Student: How does a nanobody grip a surface that mixes charged side chains with small, nonpolar patches? That is the problem posed by this TIGR01244 family phosphatase from Paracoccaceae.

The target sequence is: MNIRKVASDIAVSDQLGPKDLPLVRSLGYRSVVCNRPDGESGDQPLFESVQTAAELSDIATRYLPIVSGAPTPDAIDEMRILIRELPKPILLYCRSGARSAMLVEAALAGRSDQ

The starting nanobody is: EVQLVESGGGVVQPGGSLRLSCVASRITLDDLDIAWYRQTPGNQRDWLATIEDPDLISYADSVKGRFTVSRDNAKNTVYLQMNSLRPEDTALYYCRDMINMYWGQGTLVTVSS

Co-folded model of the target and the binder:
Amino acid sequence: MNIRKVASDIAVSDQLGPKDLPLVRSLGYRSVVCNRPDGESGDQPLFESVQTAAELSDIATRYLPIVSGAPTPDAIDEMRILIRELPKPILLYCRSGARSAMLVEAALAGRSDQ
Amino acid sequence: EVQLVESGGGVVQPGGSLRLSCVASRITLDDLDIAWYRQTPGNQRDWLATIEDPDLISYADSVKGRFTVSRDNAKNTVYLQMNSLRPEDTALYYCRDMINMYWGQGTLVTVSS
Repeated sequence: MNIRKVASDIAVSDQLGPKDLPLVRSLGYRSVVCNRPDGESGDQPLFESVQTAAELSDIATRYLPIVSGAPTPDAIDEMRILIRELPKPILLYCRSGARSAMLVEAALAGRSDQ
Repeated sequence: EVQLVESGGGVVQPGGSLRLSCVASRITLDDLDIAWYRQTPGNQRDWLATIEDPDLISYADSVKGRFTVSRDNAKNTVYLQMNSLRPEDTALYYCRDMINMYWGQGTLVTVSS
């Protein structure tokens, strides 16, 4: 589990498993966003398994899969809503965190520095 | 801290090919996801391609079929093979560490008659 900050109150990581969620909570994260589509790899935990473990650890979850490449305009719009509404700090993940980082960067890029 | 150095830029005629290299220092590229971007003067950097793992490579529609990304872990290098180059491909080309969000310095590609 390789967590790194990409913005104030927002971090990204590689793939999370259900067993990681107690540690994620102890690090202070209050929300997890899954950006990895289920079924991308045979050894990949299902989002539902991560969601169930997050609920036990008092972590809000959202599923916003990014299939590959740059995030779509719709995904960027949804991520802007999630950044506004989710309890912070927010941890996003995909396979490596790269797609999650691109998504957050795109979601923040169209905004005036306020 | 990762340092990325692009090389292989130059002047080429339309229809020609170039291969760009992105070499990392201080960390191995097999632990990193690398993306290629390009930038023309006065514009934002445009995403072109990402290699997350040998099995997960994605391309922007504008370069799909013409550009190919590959990784040589023995040389700690990611390549961008650019074929069927057009004048509109003229730009400063960057590789980017998508794990740590660091940019390389850029290498200039000029496609002209």

Tutor: Everything said here about structures and binding comes from computation, not measurement. Numbering runs sequentially along each chain, without an antibody scheme.

Initially, the binder's Asp33, Glu52 and Asp53 form salt bridges with target Arg95, and binder Arg96 pairs with target Glu105. The binder's Trp47 and Met98 supply nonpolar contact around target Met102.

Student: What does Pro54Asn/Met101Leu do to the binder?

Tutor: This mutant ranks higher and becomes the parent sequence. In CDR2, Asn54 grazes target Arg95, where proline had no steady contact. In CDR3, Met101 rested on target Ala101, whereas leucine lightly brushes target Arg4, Lys5, Val6 and Ala101. Framework Gln44 gains contact with target Ala109, while Glu52 loses a salt bridge to target Arg99 and Ser58 a hydrogen bond to target Gly69. Neither replacement can be credited alone.

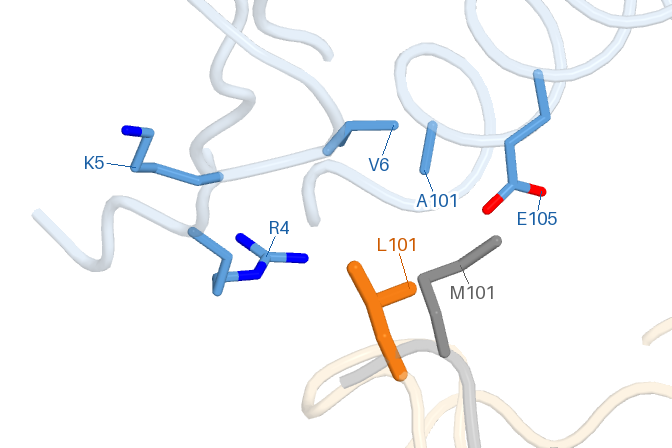
Met101Leu near target Arg4, Lys5, Val6, Ala101 and Glu105, with the old side chain gray, the new one orange and target residues blue. Here and below, any dashes link polar atoms that lie close in one sampled model; the text follows the consensus of the predictions, so the two can differ.

Student: What about Asp33Gly, in CDR1?

Tutor: The predicted effect is strongly negative. Aspartate makes a salt bridge with target Arg95 and a hydrogen bond to target Ser96. Glycine has no side chain for either job, which may be why no reliable bound arrangement emerges.

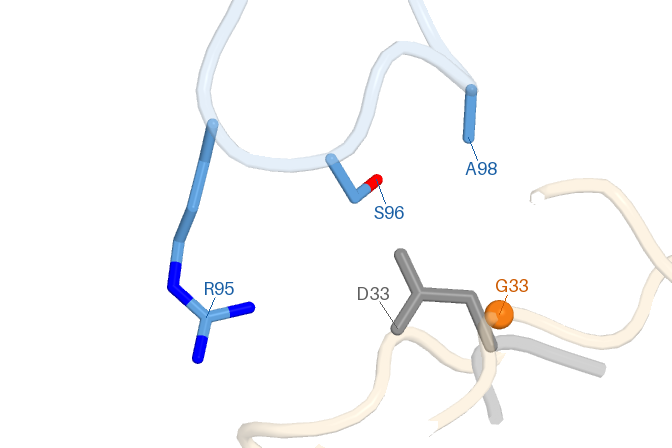
Asp33Gly beside target Arg95, Ser96 and Ala98.

Student: And Asp30Ser, in the same loop?

Tutor: It is predicted to be beneficial and is carried forward. Neither residue steadily touches the target, and Gln44 loses its contact with target Ala109, so the contacts do not explain the gain.

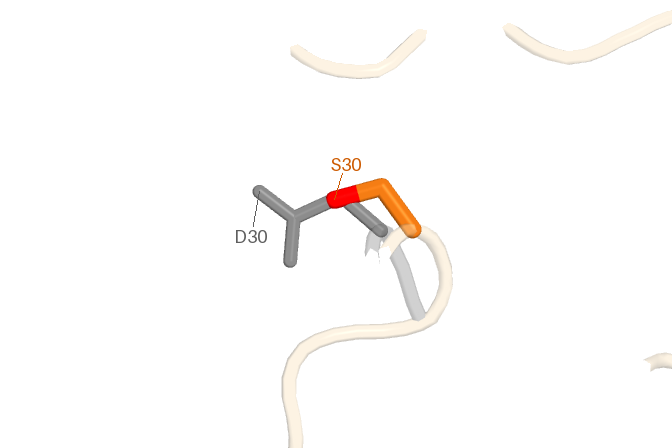
Asp30Ser, with no target residue close enough to draw.

Student: How does Ser58Thr/Ile99Leu fare?

Tutor: It ranks far worse. In CDR2, Ser58 skims target Ser68 and Gly69, while threonine settles against Ser68. In CDR3, Leu99 keeps isoleucine's backbone hydrogen bond to target Arg4 and adds contact with target Ser96. Both replacements change side-chain branching, which might disturb the fit, but the contacts reveal no culprit.

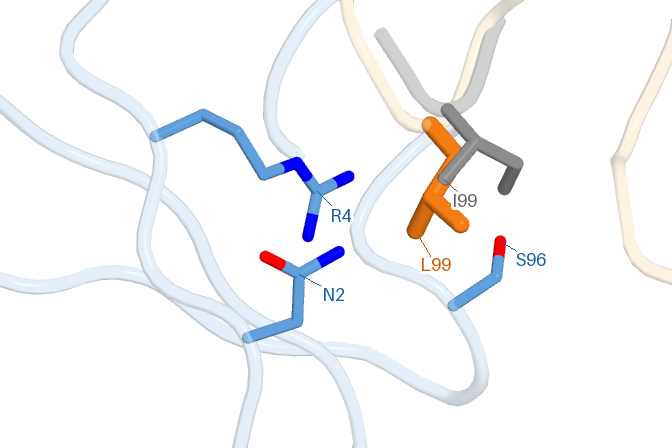
Ile99Leu near target Asn2, Arg4 and Ser96.

Student: What happens with Ser58Tyr?

Tutor: It is superior by the score and joins the parent sequence. Tyrosine lies against target Ser68 and Gly69, which serine only skimmed. Glycine leaves the target's backbone exposed, so a flat aromatic ring plausibly covers this loop well.

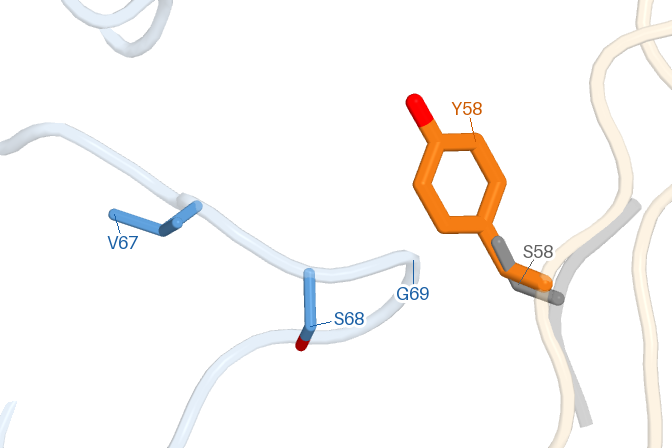
Ser58Tyr beside target Val67, Ser68 and Gly69.

Student: And Asp55Gly, in CDR2?

Tutor: That is predicted to be neutral, so Asp55 stays. Neither residue holds a steady contact with the target, suggesting that this charge contributes little.

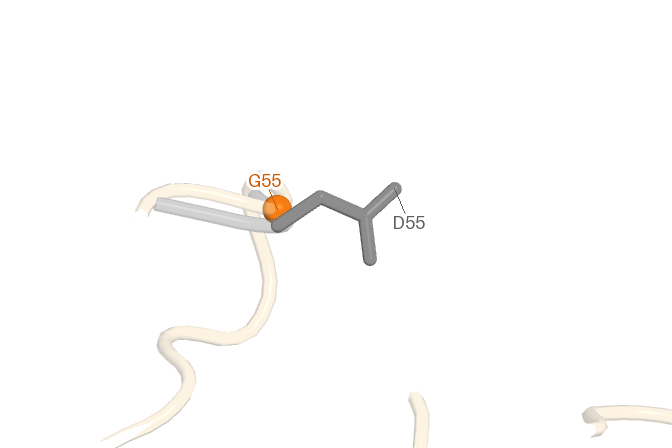
Asp55Gly, with no target residue near enough to show.

Student: What does Ile34Met do?

Tutor: The ranking is essentially unchanged, and Ile34 is retained. Although this CDR1 position neighbors binder Asp33, neither hydrophobic side chain engages the target consistently.

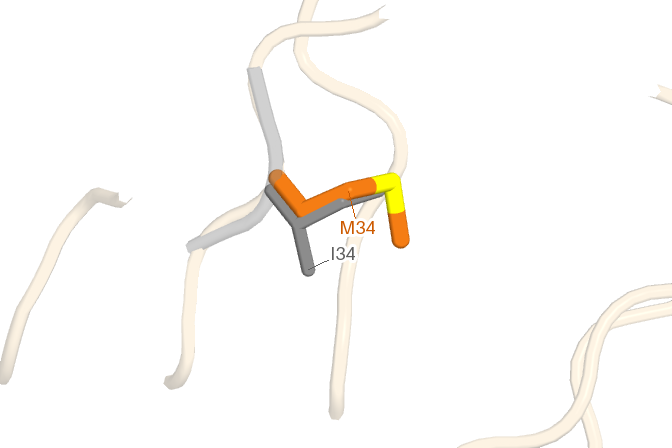
Ile34Met, with no target residue within drawing range.

Student: How about Asp53Gly/Leu101Ala?

Tutor: The mutant ranks lower. Gly53 only grazes target Arg95, where aspartate formed a salt bridge, and the shortened residue 101 loses leucine's contact with target Ala101. Binder Met98 also leaves target Ala98. New contacts, Asp33 with target Ala98, Glu52 with target Arg99 and Asn54 with target Arg95, apparently fail to compensate. Either replacement could be responsible.

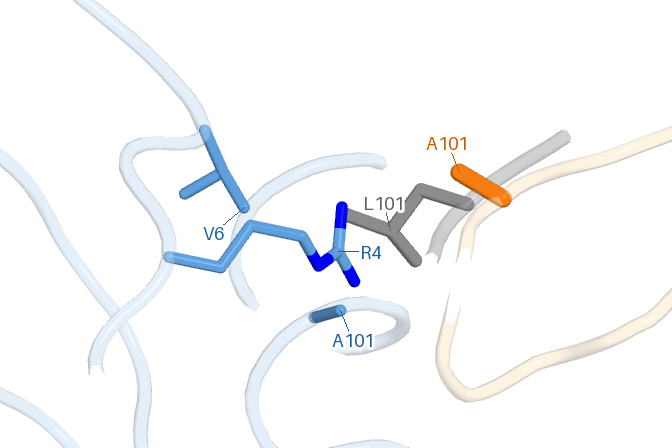
Binder Leu101Ala near target Arg4, Val6 and Ala101.

Student: What is the result of Tyr58Asn/Met98Leu?

Tutor: It is markedly inferior by the score. Asn58 still meets target Ser68 and Gly69, and Leu98, in CDR3, still meets target Ala98 and Met102. Elsewhere, Asp33 gains contact with target Ala98, but Glu52 stops lying against target Arg95 and Leu101 leaves target Ala101. Perhaps the smaller amide or the branched leucine fits less closely; keeping the same partners need not preserve the fit.

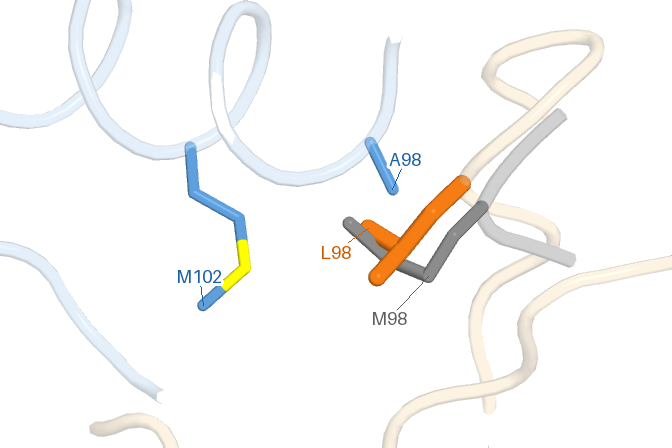
Binder Met98Leu beside target Ala98 and Met102.

Student: And Asp33Phe/Met98Ala?

Tutor: This is predicted to be severely deleterious, and the complex cannot be modelled with confidence. Phenylalanine cannot reproduce aspartate's polar bonds to target Arg95 and Ser96, and alanine lacks methionine's reach toward target Ala98 and Met102. Their separate costs are unknown.

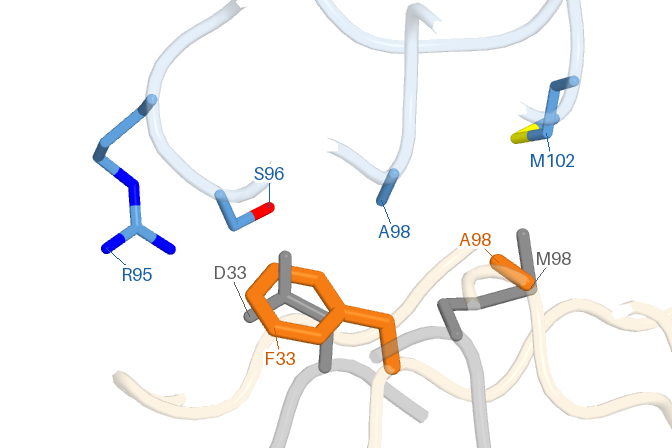
Binder Asp33Phe/Met98Ala near target Arg95, Ser96, Ala98 and Met102.

Student: What comes of Asn54Asp/Ile99Val?

Tutor: It ranks much lower. Asp54 loses asparagine's light touch on target Arg95, while Val99 keeps the backbone hydrogen bond to target Arg4. Glu52 no longer rests against Arg95, though Gln44 regains target Ala109. Another acid might repel its neighbors in this acidic loop, or valine might be too small; the pair cannot distinguish these possibilities.

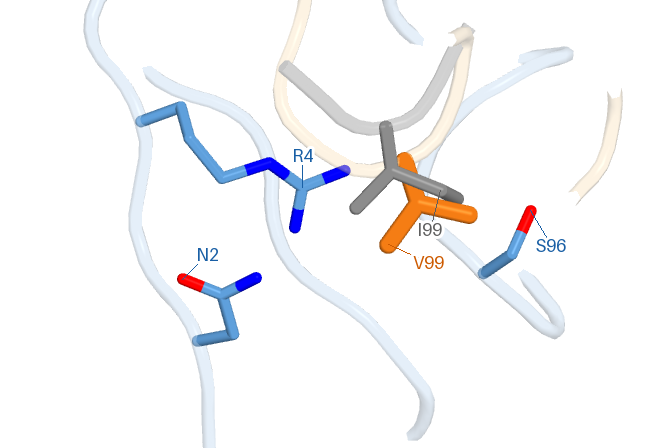
Ile99Val near target Asn2, Arg4 and Ser96.

Student: How does Ile99Glu/Leu101Val compare?

Tutor: The predicted effect is sharply negative, with no dependable placement on the target. In the parent sequence, Ile99 bonds through its backbone to target Arg4, and Leu101 rests on target Ala101. Introducing a charge and shortening a nonpolar side chain could each unsettle CDR3.

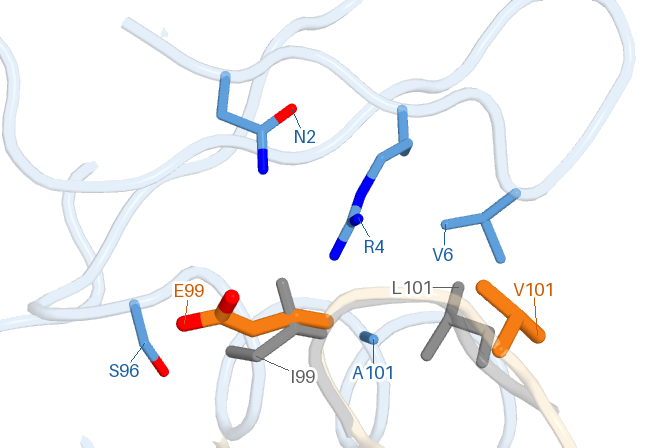
Binder Ile99Glu/Leu101Val overlaid on the parent sequence's pose, near target Asn2, Arg4, Val6, Ser96 and Ala101.

Student: What about Ile99Tyr?

Tutor: It ranks worse. Tyrosine keeps the backbone hydrogen bond to target Arg4 and also leans on target Asn2 and hydrogen-bonds to it. Those additions do not explain the decline. Every mutant altering Ile99 falls behind, hinting that its shape matters, although only this one changes it alone.

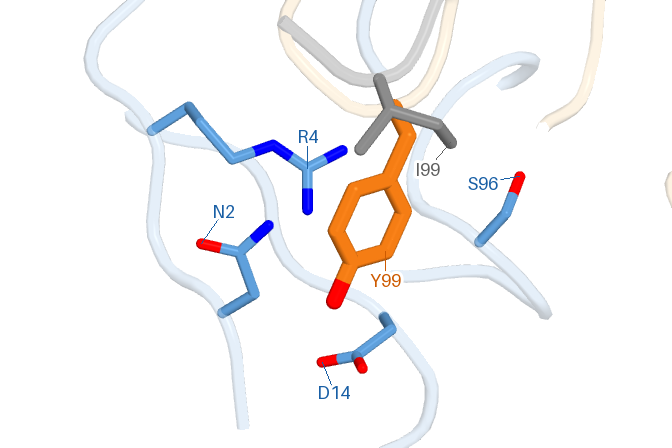
Ile99Tyr near target Asn2, Arg4, Asp14 and Ser96.

Student: And Asp33Phe/Tyr58Ser?

Tutor: This combination is far inferior by the score. Phe33 trades the polar bonds with target Arg95 and Ser96 for contact with target Ala98 and Met102. Ser58 gives up tyrosine's coverage of target Ser68 and Gly69 and merely brushes target Ala70. Undoing Ser58Tyr probably accounts for some of the loss, and the new nonpolar contact seems a poor substitute for a salt bridge.

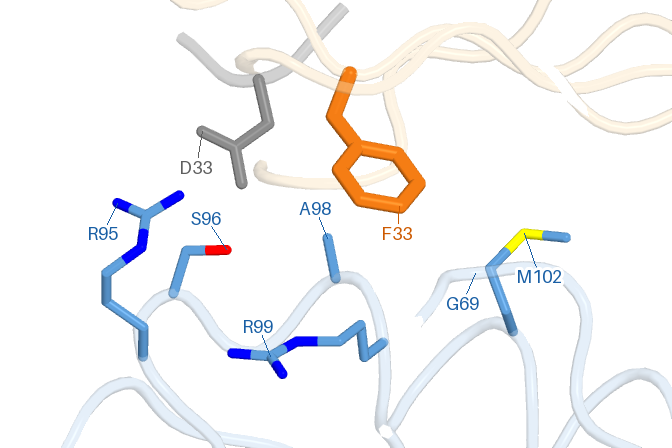
Asp33Phe amid target Gly69, Arg95, Ser96, Ala98, Arg99 and Met102.

Student: What does Asp33Glu do?

Tutor: It is predicted to be deleterious. Glutamate preserves the salt bridge to target Arg95 and the hydrogen bond to target Ser96, but Glu52 stops lying against Arg95 and Tyr58 loses target Gly69. The extra methylene may push neighboring contacts out of position, so length appears to matter alongside charge.

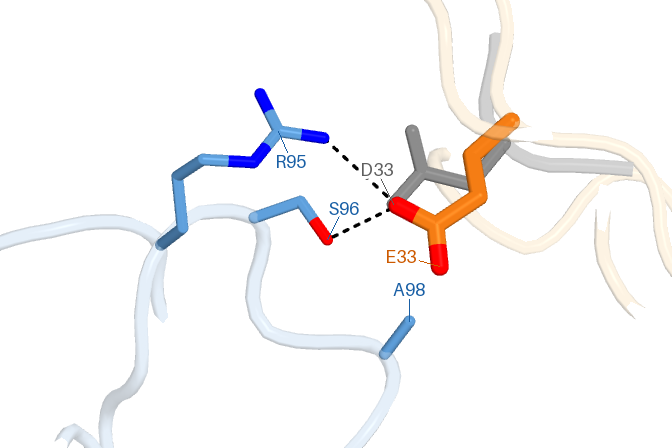
Asp33Glu beside target Arg95, Ser96 and Ala98.

Student: And Glu52Lys?

Tutor: It ranks far lower, and its position on the target becomes uncertain. Glutamate, in CDR2, lies along target Arg95 and forms a salt bridge with it. Lysine reverses the charge, likely turning attraction into repulsion.

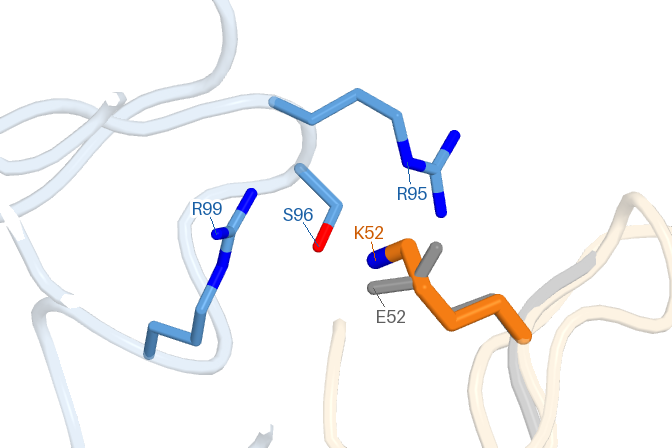
Glu52Lys overlaid on the parent sequence's pose, near target Arg95, Ser96 and Arg99.

Student: Which design comes out best overall?

Tutor: The one carrying Asp30Ser/Pro54Asn/Ser58Tyr/Met101Leu. It ranks far better than the start, and its predicted interface is confident.

Its sequence is: EVQLVESGGGVVQPGGSLRLSCVASRITLSDLDIAWYRQTPGNQRDWLATIEDNDLIYYADSVKGRFTVSRDNAKNTVYLQMNSLRPEDTALYYCRDMINLYWGQGTLVTVSS

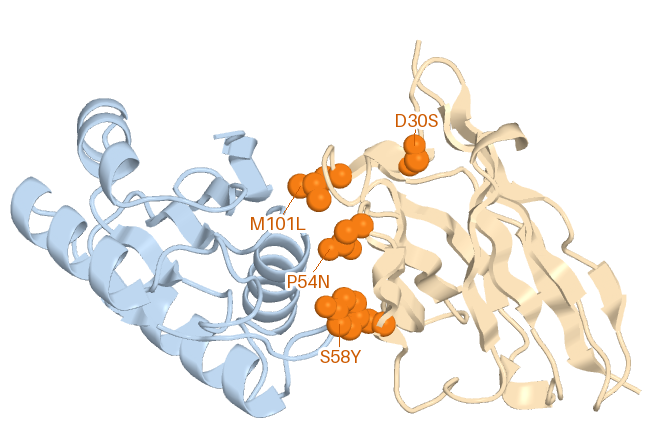
The final complex, with the target pale blue, the binder pale orange and side chains that differ from the start as orange spheres.

Student: What does this target want from a binder?

Tutor: The predictions favor acids around target Arg95: a short aspartate at binder position 33, which also bonds to target Ser96, glutamate at 52 and, less certainly, aspartate at 53. They favor tyrosine at 58 over target Ser68 and Gly69, and isoleucine at 99, whose backbone bonds to target Arg4.

Binder Met98 and Leu101 provide nonpolar contact with the target helix bearing Ala98, Ala101 and Met102, though neither is varied alone. Binder Trp47, against target Gly69, Ala70 and Met102, and binder Arg96, paired with target Glu105, complete the interface but are untested.

The predictions argue against removing or reversing the negative charges paired with target Arg95, lengthening Asp33, shrinking Tyr58, or replacing Ile99 simply to gain more contacts.